# Nanobody substitutions against a DUF2089 family protein

Our target is a DUF2089 family protein from Micrococcaceae.

Target sequence: METSKWMDELSESDLGFIRSMILHSGSLKALAGEYGVSYPTVRSRLDKIIEKIQVAESTSFDEFSQKIFAMAIEGRITRDAAKRIIELHHMQPGGNYGQH

Starting nanobody: QVQLVETGGGLVQAGGSLRLSCAASGRFVFFATYAWFRQAPGTEREFVALIGGEDDIKYADSVKGRFVISRDNDKNMAYLQMNSLKSEDTAIYYCGARLYQRGEDESDEDGYDYWGQGTQVTVSS

Predicted structure:
Amino acid sequence: METSKWMDELSESDLGFIRSMILHSGSLKALAGEYGVSYPTVRSRLDKIIEKIQVAESTSFDEFSQKIFAMAIEGRITRDAAKRIIELHHMQPGGNYGQH
Amino acid sequence: QVQLVETGGGLVQAGGSLRLSCAASGRFVFFATYAWFRQAPGTEREFVALIGGEDDIKYADSVKGRFVISRDNDKNMAYLQMNSLKSEDTAIYYCGARLYQRGEDESDEDGYDYWGQGTQVTVSS
């Protein structure tokens, strides 16, 4: 019995960012204007949040991904390497998920 | 709202090092500017260092080359690594934060909306 794990991986300020983005109807430009930062700064924070969600959902769905991610947390492989290995695993025949 | 808690102060010998931490809580700190100010007895708060929402950094001339400010956005932490400490660095160190970048002088204490309680740094000769 498991609720969504991706919300547990987001910080309080990550959730605040998402809320602010939604209140601006998804406009990153409007959000940037409100906070007085550049559009790339807002884009970069959004991309980091997207990555956190993707990693959390991958490790929640299969044991291989959980083991690979655990190796990255332990510092045995880089986070980029773990992400690439997980992507390649999900592209294998019989994975039952998207192609690429 | 935002709450700030400073830690890491203490007594240190001249020439030594100390690392201050500022823990921020709140939903809207994702682009906050964090600044360190200090106050010795009988003086006004003096700007020390800041790190902006785009990781832009500024130091007071008196600490440049000795202090290093940094942040960890996942933990909403700001840090001040203080090296080559001098007796003149003795003060209460305060962490301040502002959420919005609105063209104000960020080295001015009036530009910060949230403050911690401060942590004492004492440098003995």

Every structure and binding outcome we discuss is a computed prediction, and none has been measured in an assay.

1. When Y100W is applied to the binder, predicted binding weakens sharply. Tyr100, in CDR3, rests against the target's Glu34 and Tyr35, but with tryptophan there the nanobody cannot be placed reliably. The larger ring may simply not fit. The starting sequence remains our working design.

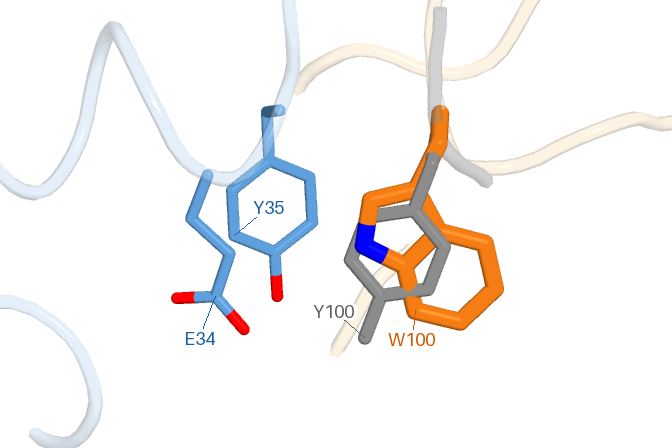
Y100W beside target Glu34 and Tyr35, with the old side chain gray, the new one orange and target residues blue. Only one of the repeated predictions is pictured each time, with dashes for its possible hydrogen bonds; the text follows the consensus of the predictions, so the two can differ.

2. Introducing F31V into CDR1 greatly lowers predicted affinity. The binder's Phe31 nestles among target Phe17, Tyr35, Val37, Thr41, Val42 and Arg45. With valine, no dependable complex emerges. Valine is hydrophobic too, but probably too short to fill the space the ring occupies, so we keep phenylalanine.

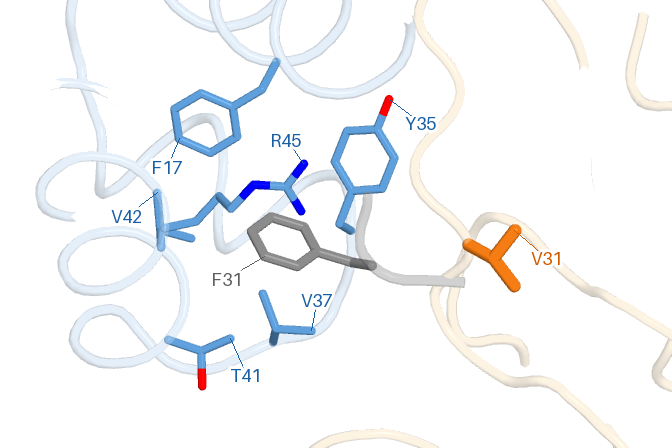
F31V overlaid on the working design's pose, among target Phe17, Tyr35, Val37, Thr41, Val42 and Arg45.

3. Computed affinity following G52N turns out about the same. Neither glycine nor asparagine at this CDR2 position touches the target consistently, which may explain the indifference. The binder's Phe30 stops packing against target Ser13, at no apparent cost. We do not carry the substitution forward.

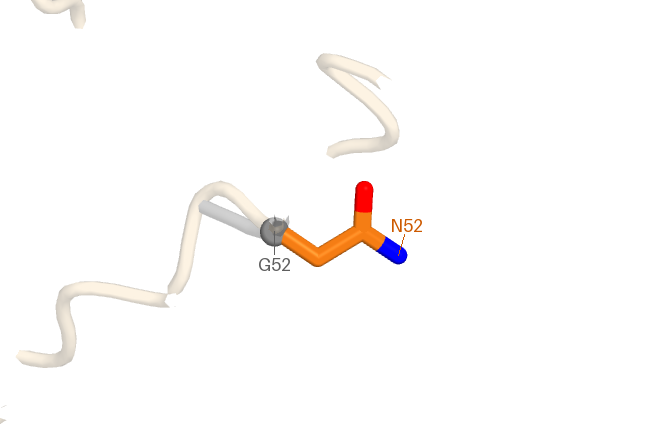
G52N, with no target residue near enough to be drawn.

4. If F30D is introduced, the prediction is severely impaired binding. Phe30, in CDR1, lies against target Ser13, Gly16, Phe17 and Tyr35, while its backbone hydrogen-bonds to Arg45. Aspartate leaves us without a trustworthy pose, plausibly because burying a charge beside aromatic rings is costly. Phe30 stays.

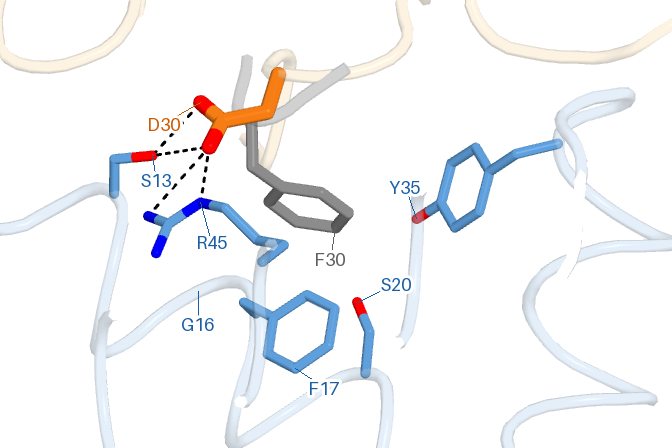
F30D with target Ser13, Gly16, Phe17, Ser20, Tyr35 and Arg45.

5. For the F30Q variant, modelled binding deteriorates badly, and the nanobody's placement is again uncertain. Glutamine is neutral and longer than aspartate, so charge cannot be the whole story. The likelier problem is losing the ring that meets target Phe17 and Tyr35. We set this variant aside.

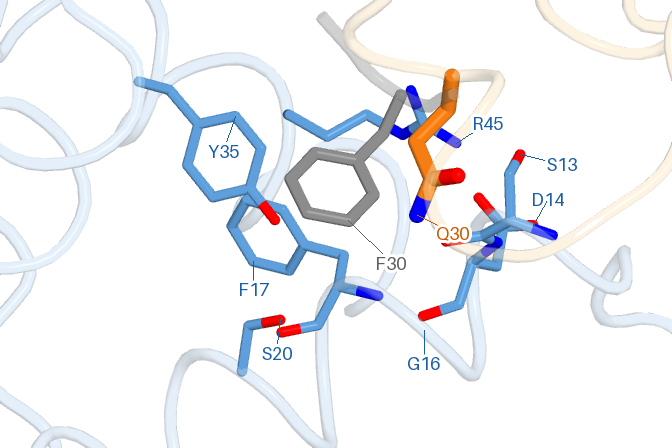
F30Q overlaid on the working design's pose, near target Ser13, Gly16, Phe17, Tyr35 and Arg45.

6. For predicted binding, E54F is highly detrimental. Glu54, in CDR2, touches target Val37 and Thr41, and hydrogen-bonds to the Ser38 backbone and the Ser38 and Thr41 side chains. A phenyl ring cannot make those bonds, which may be why no convincing complex forms. We keep glutamate.

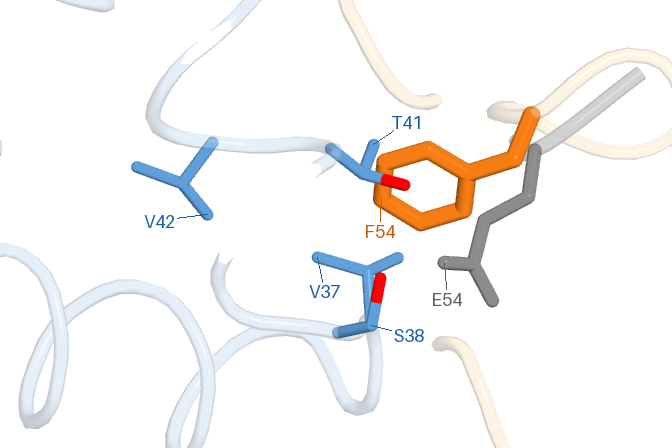
E54F overlaid on the working design's pose, near target Val37, Ser38, Thr41 and Val42.

7. When Y100A is applied, binding is expected to persist roughly unchanged. Alanine still touches target Tyr35 but no longer reaches Glu34. At target Ser13, the binder's Phe30 trades packing for a backbone hydrogen bond, and its Asn76 loses a hydrogen bond. The tyrosine ring seems dispensable, but removing it gains nothing, so the working design stands.

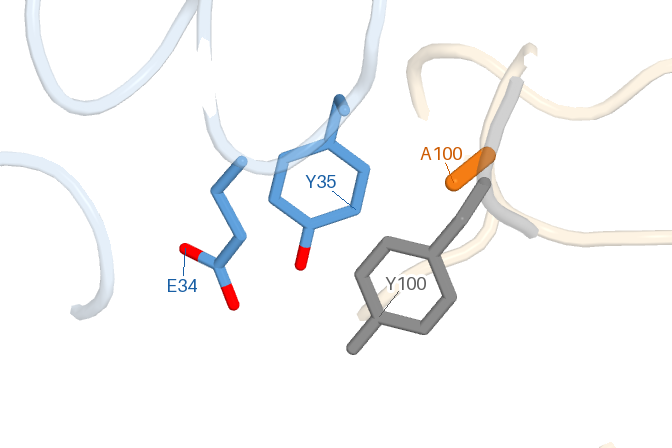
Y100A beside target Glu34 and Tyr35.

8. Introducing F31M into the binder lowers its computed affinity steeply. The contacts of Phe31 give way to an unresolved binding mode. Methionine is large and nonpolar, but its flexible chain is probably a poor replacement for a flat ring against target Phe17 and Tyr35. We discard it.

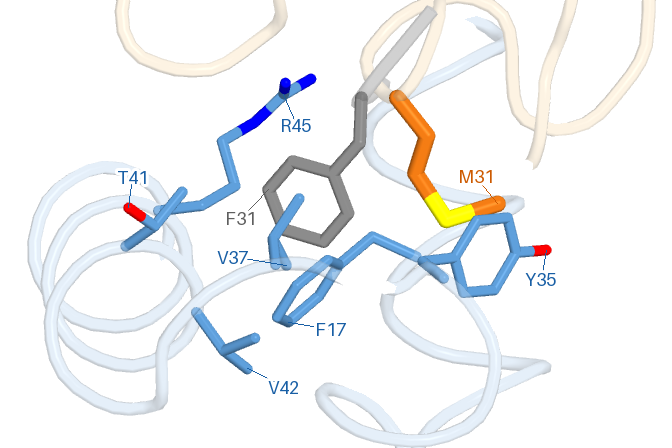
F31M overlaid on the working design's pose, among target Phe17, Tyr35, Val37, Thr41, Val42 and Arg45.

9. Predicted affinity following F30N turns out far lower, with no reliable pose to inspect. Like aspartate and glutamine, asparagine puts a polar group where the binder's ring covered target Gly16, Phe17 and Tyr35, a surface that appears to need nonpolar cover. We retain Phe30.

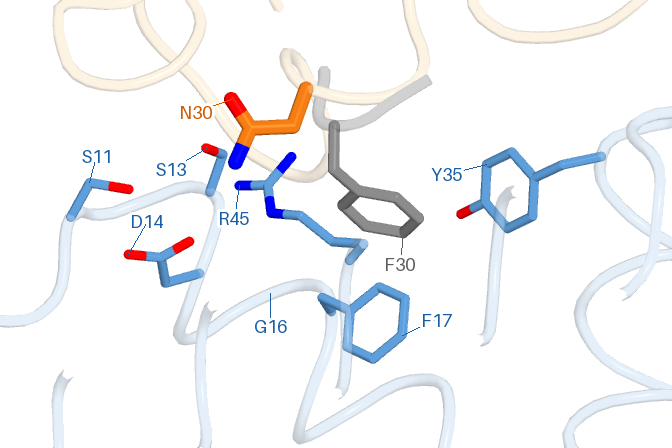
F30N overlaid on the working design's pose, near target Ser13, Gly16, Phe17, Tyr35 and Arg45.

10. If F31K is introduced, the computed verdict is a major loss of binding. No credible arrangement is found, so we can only infer the cause. Lysine removes the ring and would bring a positive charge into a largely nonpolar site, beside the target's positive Arg45. The working design is unchanged.

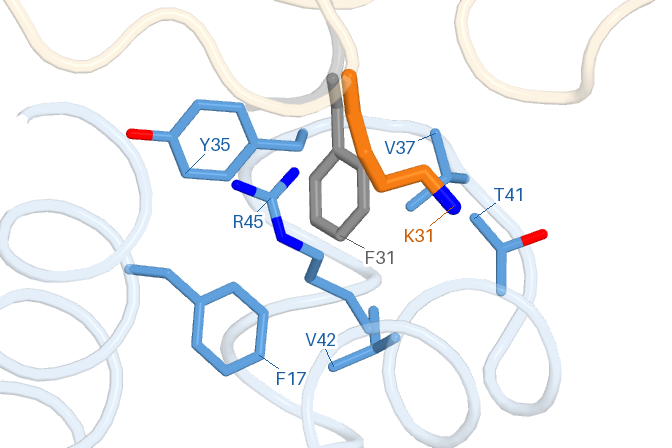
F31K overlaid on the working design's pose, among target Phe17, Tyr35, Val37, Thr41, Val42 and Arg45.

11. For the Y100K variant, predicted binding improves. Lysine preserves the packing against target Glu34 and Tyr35 and adds a salt bridge to Glu34. The binder's Phe30 and Asn76 change their contacts with target Ser13 just as they did with Y100A, which brought no gain, so the salt bridge is the likely benefit. This variant becomes the working design.

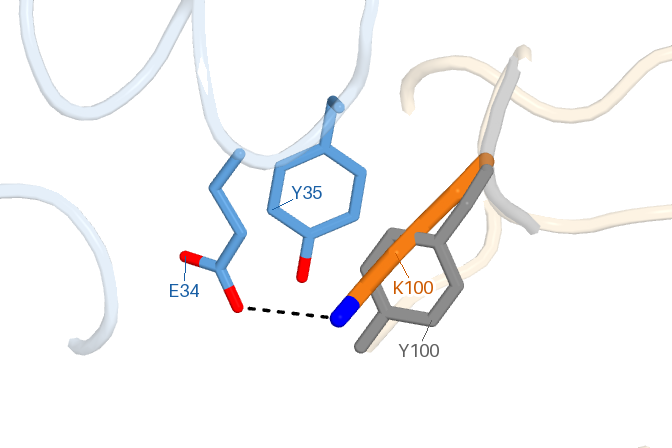
Y100K beside target Glu34 and Tyr35.

12. For modelled binding, adding E54T is strongly detrimental. Threonine still touches target Val37 and Thr41, but glutamate's hydrogen bonds to Ser38 and Thr41 disappear, as does the bond from the binder's Phe30 backbone to target Ser13. Packing alone seems insufficient here, and a hydroxyl apparently cannot stand in for a carboxylate. We drop the substitution.

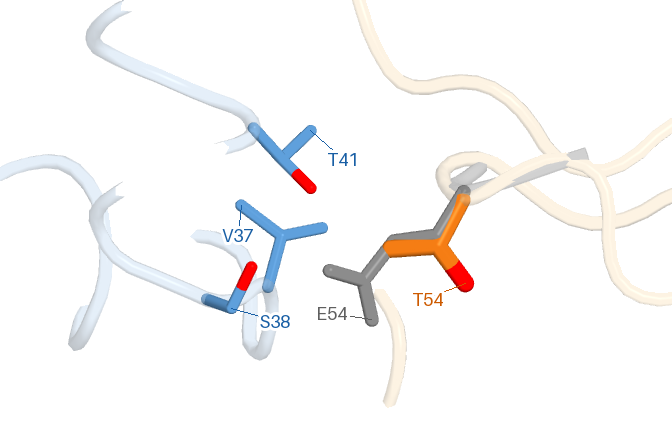
E54T with target Val37, Ser38 and Thr41.

13. When F30L is applied, binding is predicted to weaken greatly. Leucine keeps the contacts with target Gly16, Phe17, Tyr35 and Arg45, but loses the backbone hydrogen bond to Ser13. Elsewhere, binder Gly26 loses its bond to target Glu12, binder Phe28 meets target Arg19, and binder Asp74 approaches target Ser11 and the like-charged Asp14. Without the ring, the nanobody may sit less favorably, so Phe30 stays.

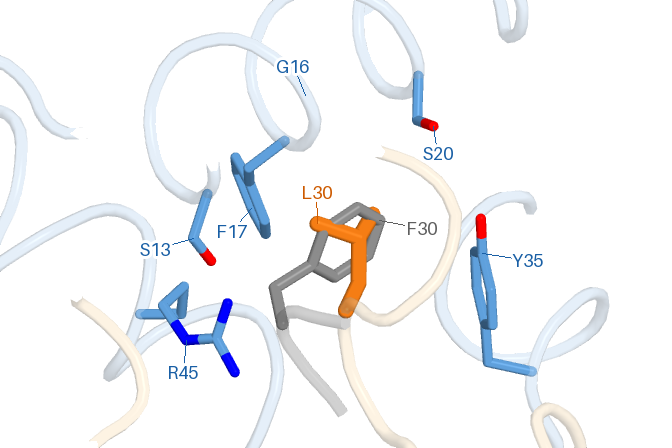
F30L with target Ser13, Gly16, Phe17, Ser20, Tyr35 and Arg45.

14. Introducing R27D into CDR1 lowers predicted affinity. The binder's Arg27 touches target Gly16 and sits near the like-charged Arg19. Aspartate forms a salt bridge with Arg19, and binder Phe28 and Phe30 gain some packing. However, backbone hydrogen bonds vanish from binder Gly26 to target Glu12, and from binder Phe30 to target Ser13 and Arg45. Those losses may outweigh the new charge pair, and we keep arginine.

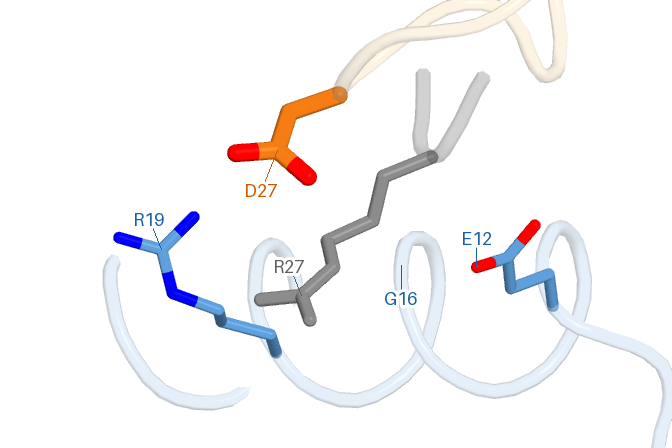
R27D with target Glu12, Gly16 and Arg19.

15. Computed affinity following G53N turns out lower. Both residues at this CDR2 position only graze target Thr41. The neighboring binder Glu54 loses contact with target Val37, while the contacts at target Ser13 revert to their starting pattern. The loop may need glycine's flexibility, though the contacts do not settle this. Gly53 remains.

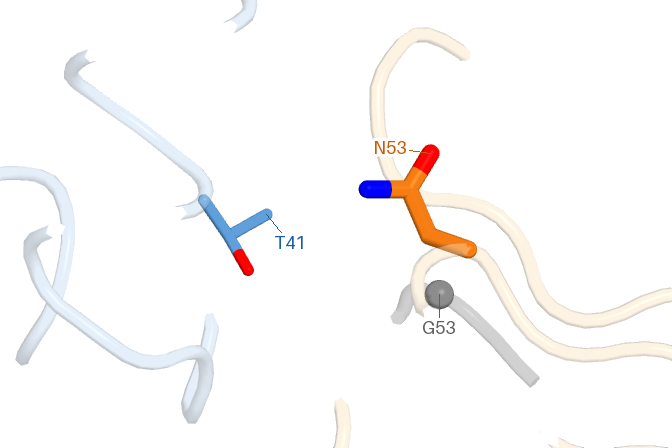
G53N beside target Thr41.

16. If F31Y is introduced, the expected result is severely impaired binding. Tyrosine adds only a hydroxyl, yet the complex can no longer be modelled with confidence. The site lined by target Phe17, Tyr35, Val37 and Val42 may offer that group neither room nor a partner. We stay with phenylalanine.

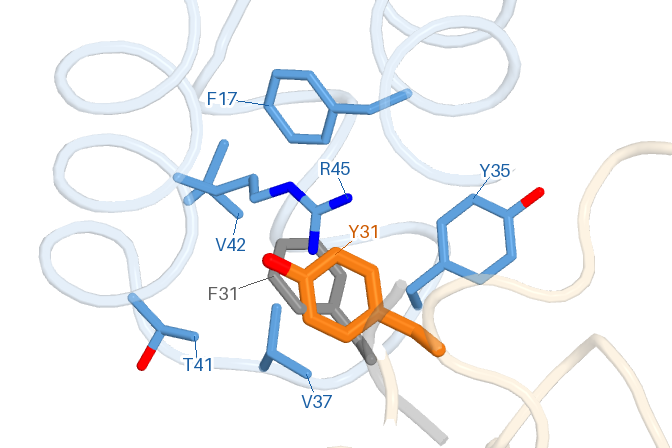
F31Y among target Phe17, Tyr35, Val37, Thr41, Val42 and Arg45.

17. For the Q101W variant, predicted binding deteriorates drastically. Gln101, in CDR3, lies against target Gly36 and makes a backbone-to-backbone hydrogen bond with Tyr35. Tryptophan yields no well-defined pose, perhaps because its bulk prevents such a close approach of the two backbones. We keep glutamine.

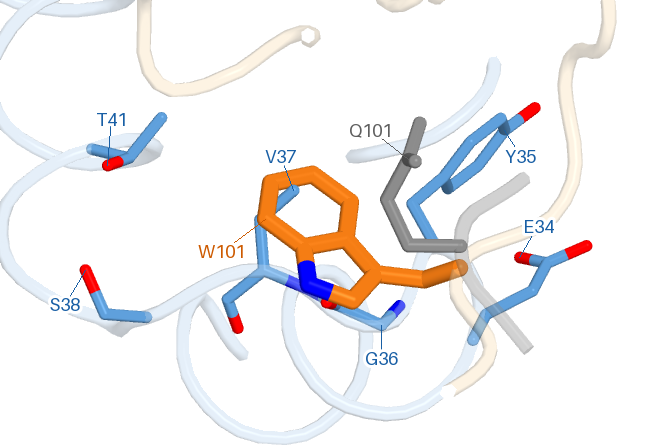
Q101W overlaid on the working design's pose, near target Glu34, Tyr35, Gly36 and Val37.

18. For predicted binding, E54D is beneficial. Aspartate gives up packing against target Thr41 but keeps the Val37 contact and the hydrogen bonds to Ser38 and Thr41. At target Ser13, binder Asn76 regains its hydrogen bond and binder Phe30 swaps its backbone bond for packing. The shorter side chain may hold the same carboxylate in place with less loss of flexibility. We adopt it.

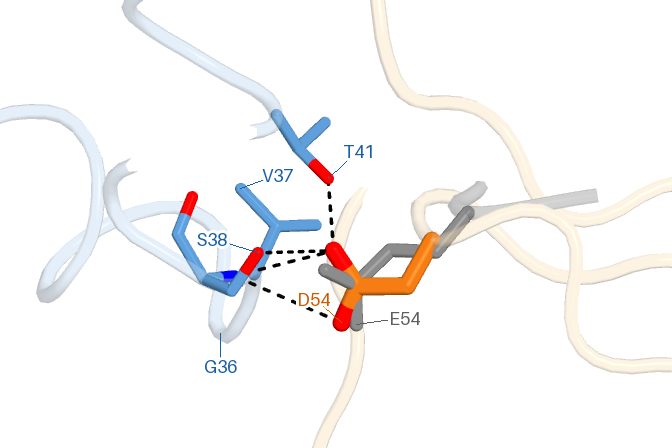
E54D with target Gly36, Val37, Ser38 and Thr41.

The best design overall combines Y100K and E54D. It is predicted to bind better than the starting nanobody, with moderate confidence in the modelled interface.

Final sequence: QVQLVETGGGLVQAGGSLRLSCAASGRFVFFATYAWFRQAPGTEREFVALIGGDDDIKYADSVKGRFVISRDNDKNMAYLQMNSLKSEDTAIYYCGARLKQRGEDESDEDGYDYWGQGTQVTVSS

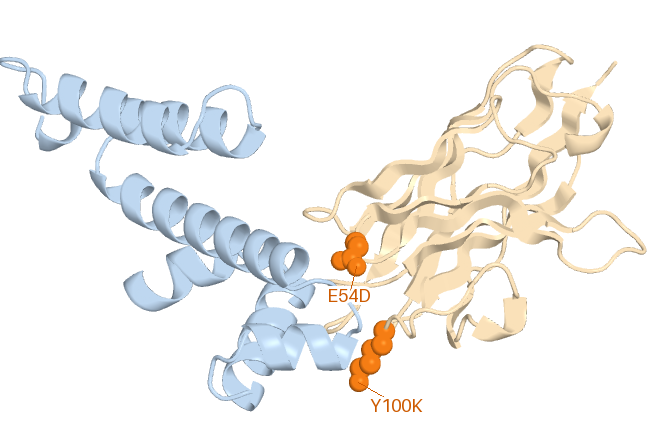
The final complex, with the target pale blue, the binder pale orange and the Y100K and E54D side chains as orange spheres.

So what does this target want from a binder? The predictions favor an aromatic core, with the binder's Phe30 and Phe31 set against target Phe17 and Tyr35. Every replacement tried at either position is heavily penalized, even leucine at 30 and methionine or tyrosine at 31.

Around that core, they favor well-placed polar groups. Binder position 54 calls for a carboxylate, preferably aspartate, to hydrogen-bond with target Ser38 and Thr41. Position 100 does best with lysine facing target Glu34. The final model also retains salt bridges from the binder's framework Asp74 to target Lys48 and Lys52, although no substitution tests that position.

The predictions argue against tryptophan at binder positions 100 and 101, and against asparagine in place of Gly53. They also disfavor aspartate at 27, where a new salt bridge comes with the loss of CDR1 backbone hydrogen bonds. A charge pair appears worth adding when the surrounding interface stays largely intact.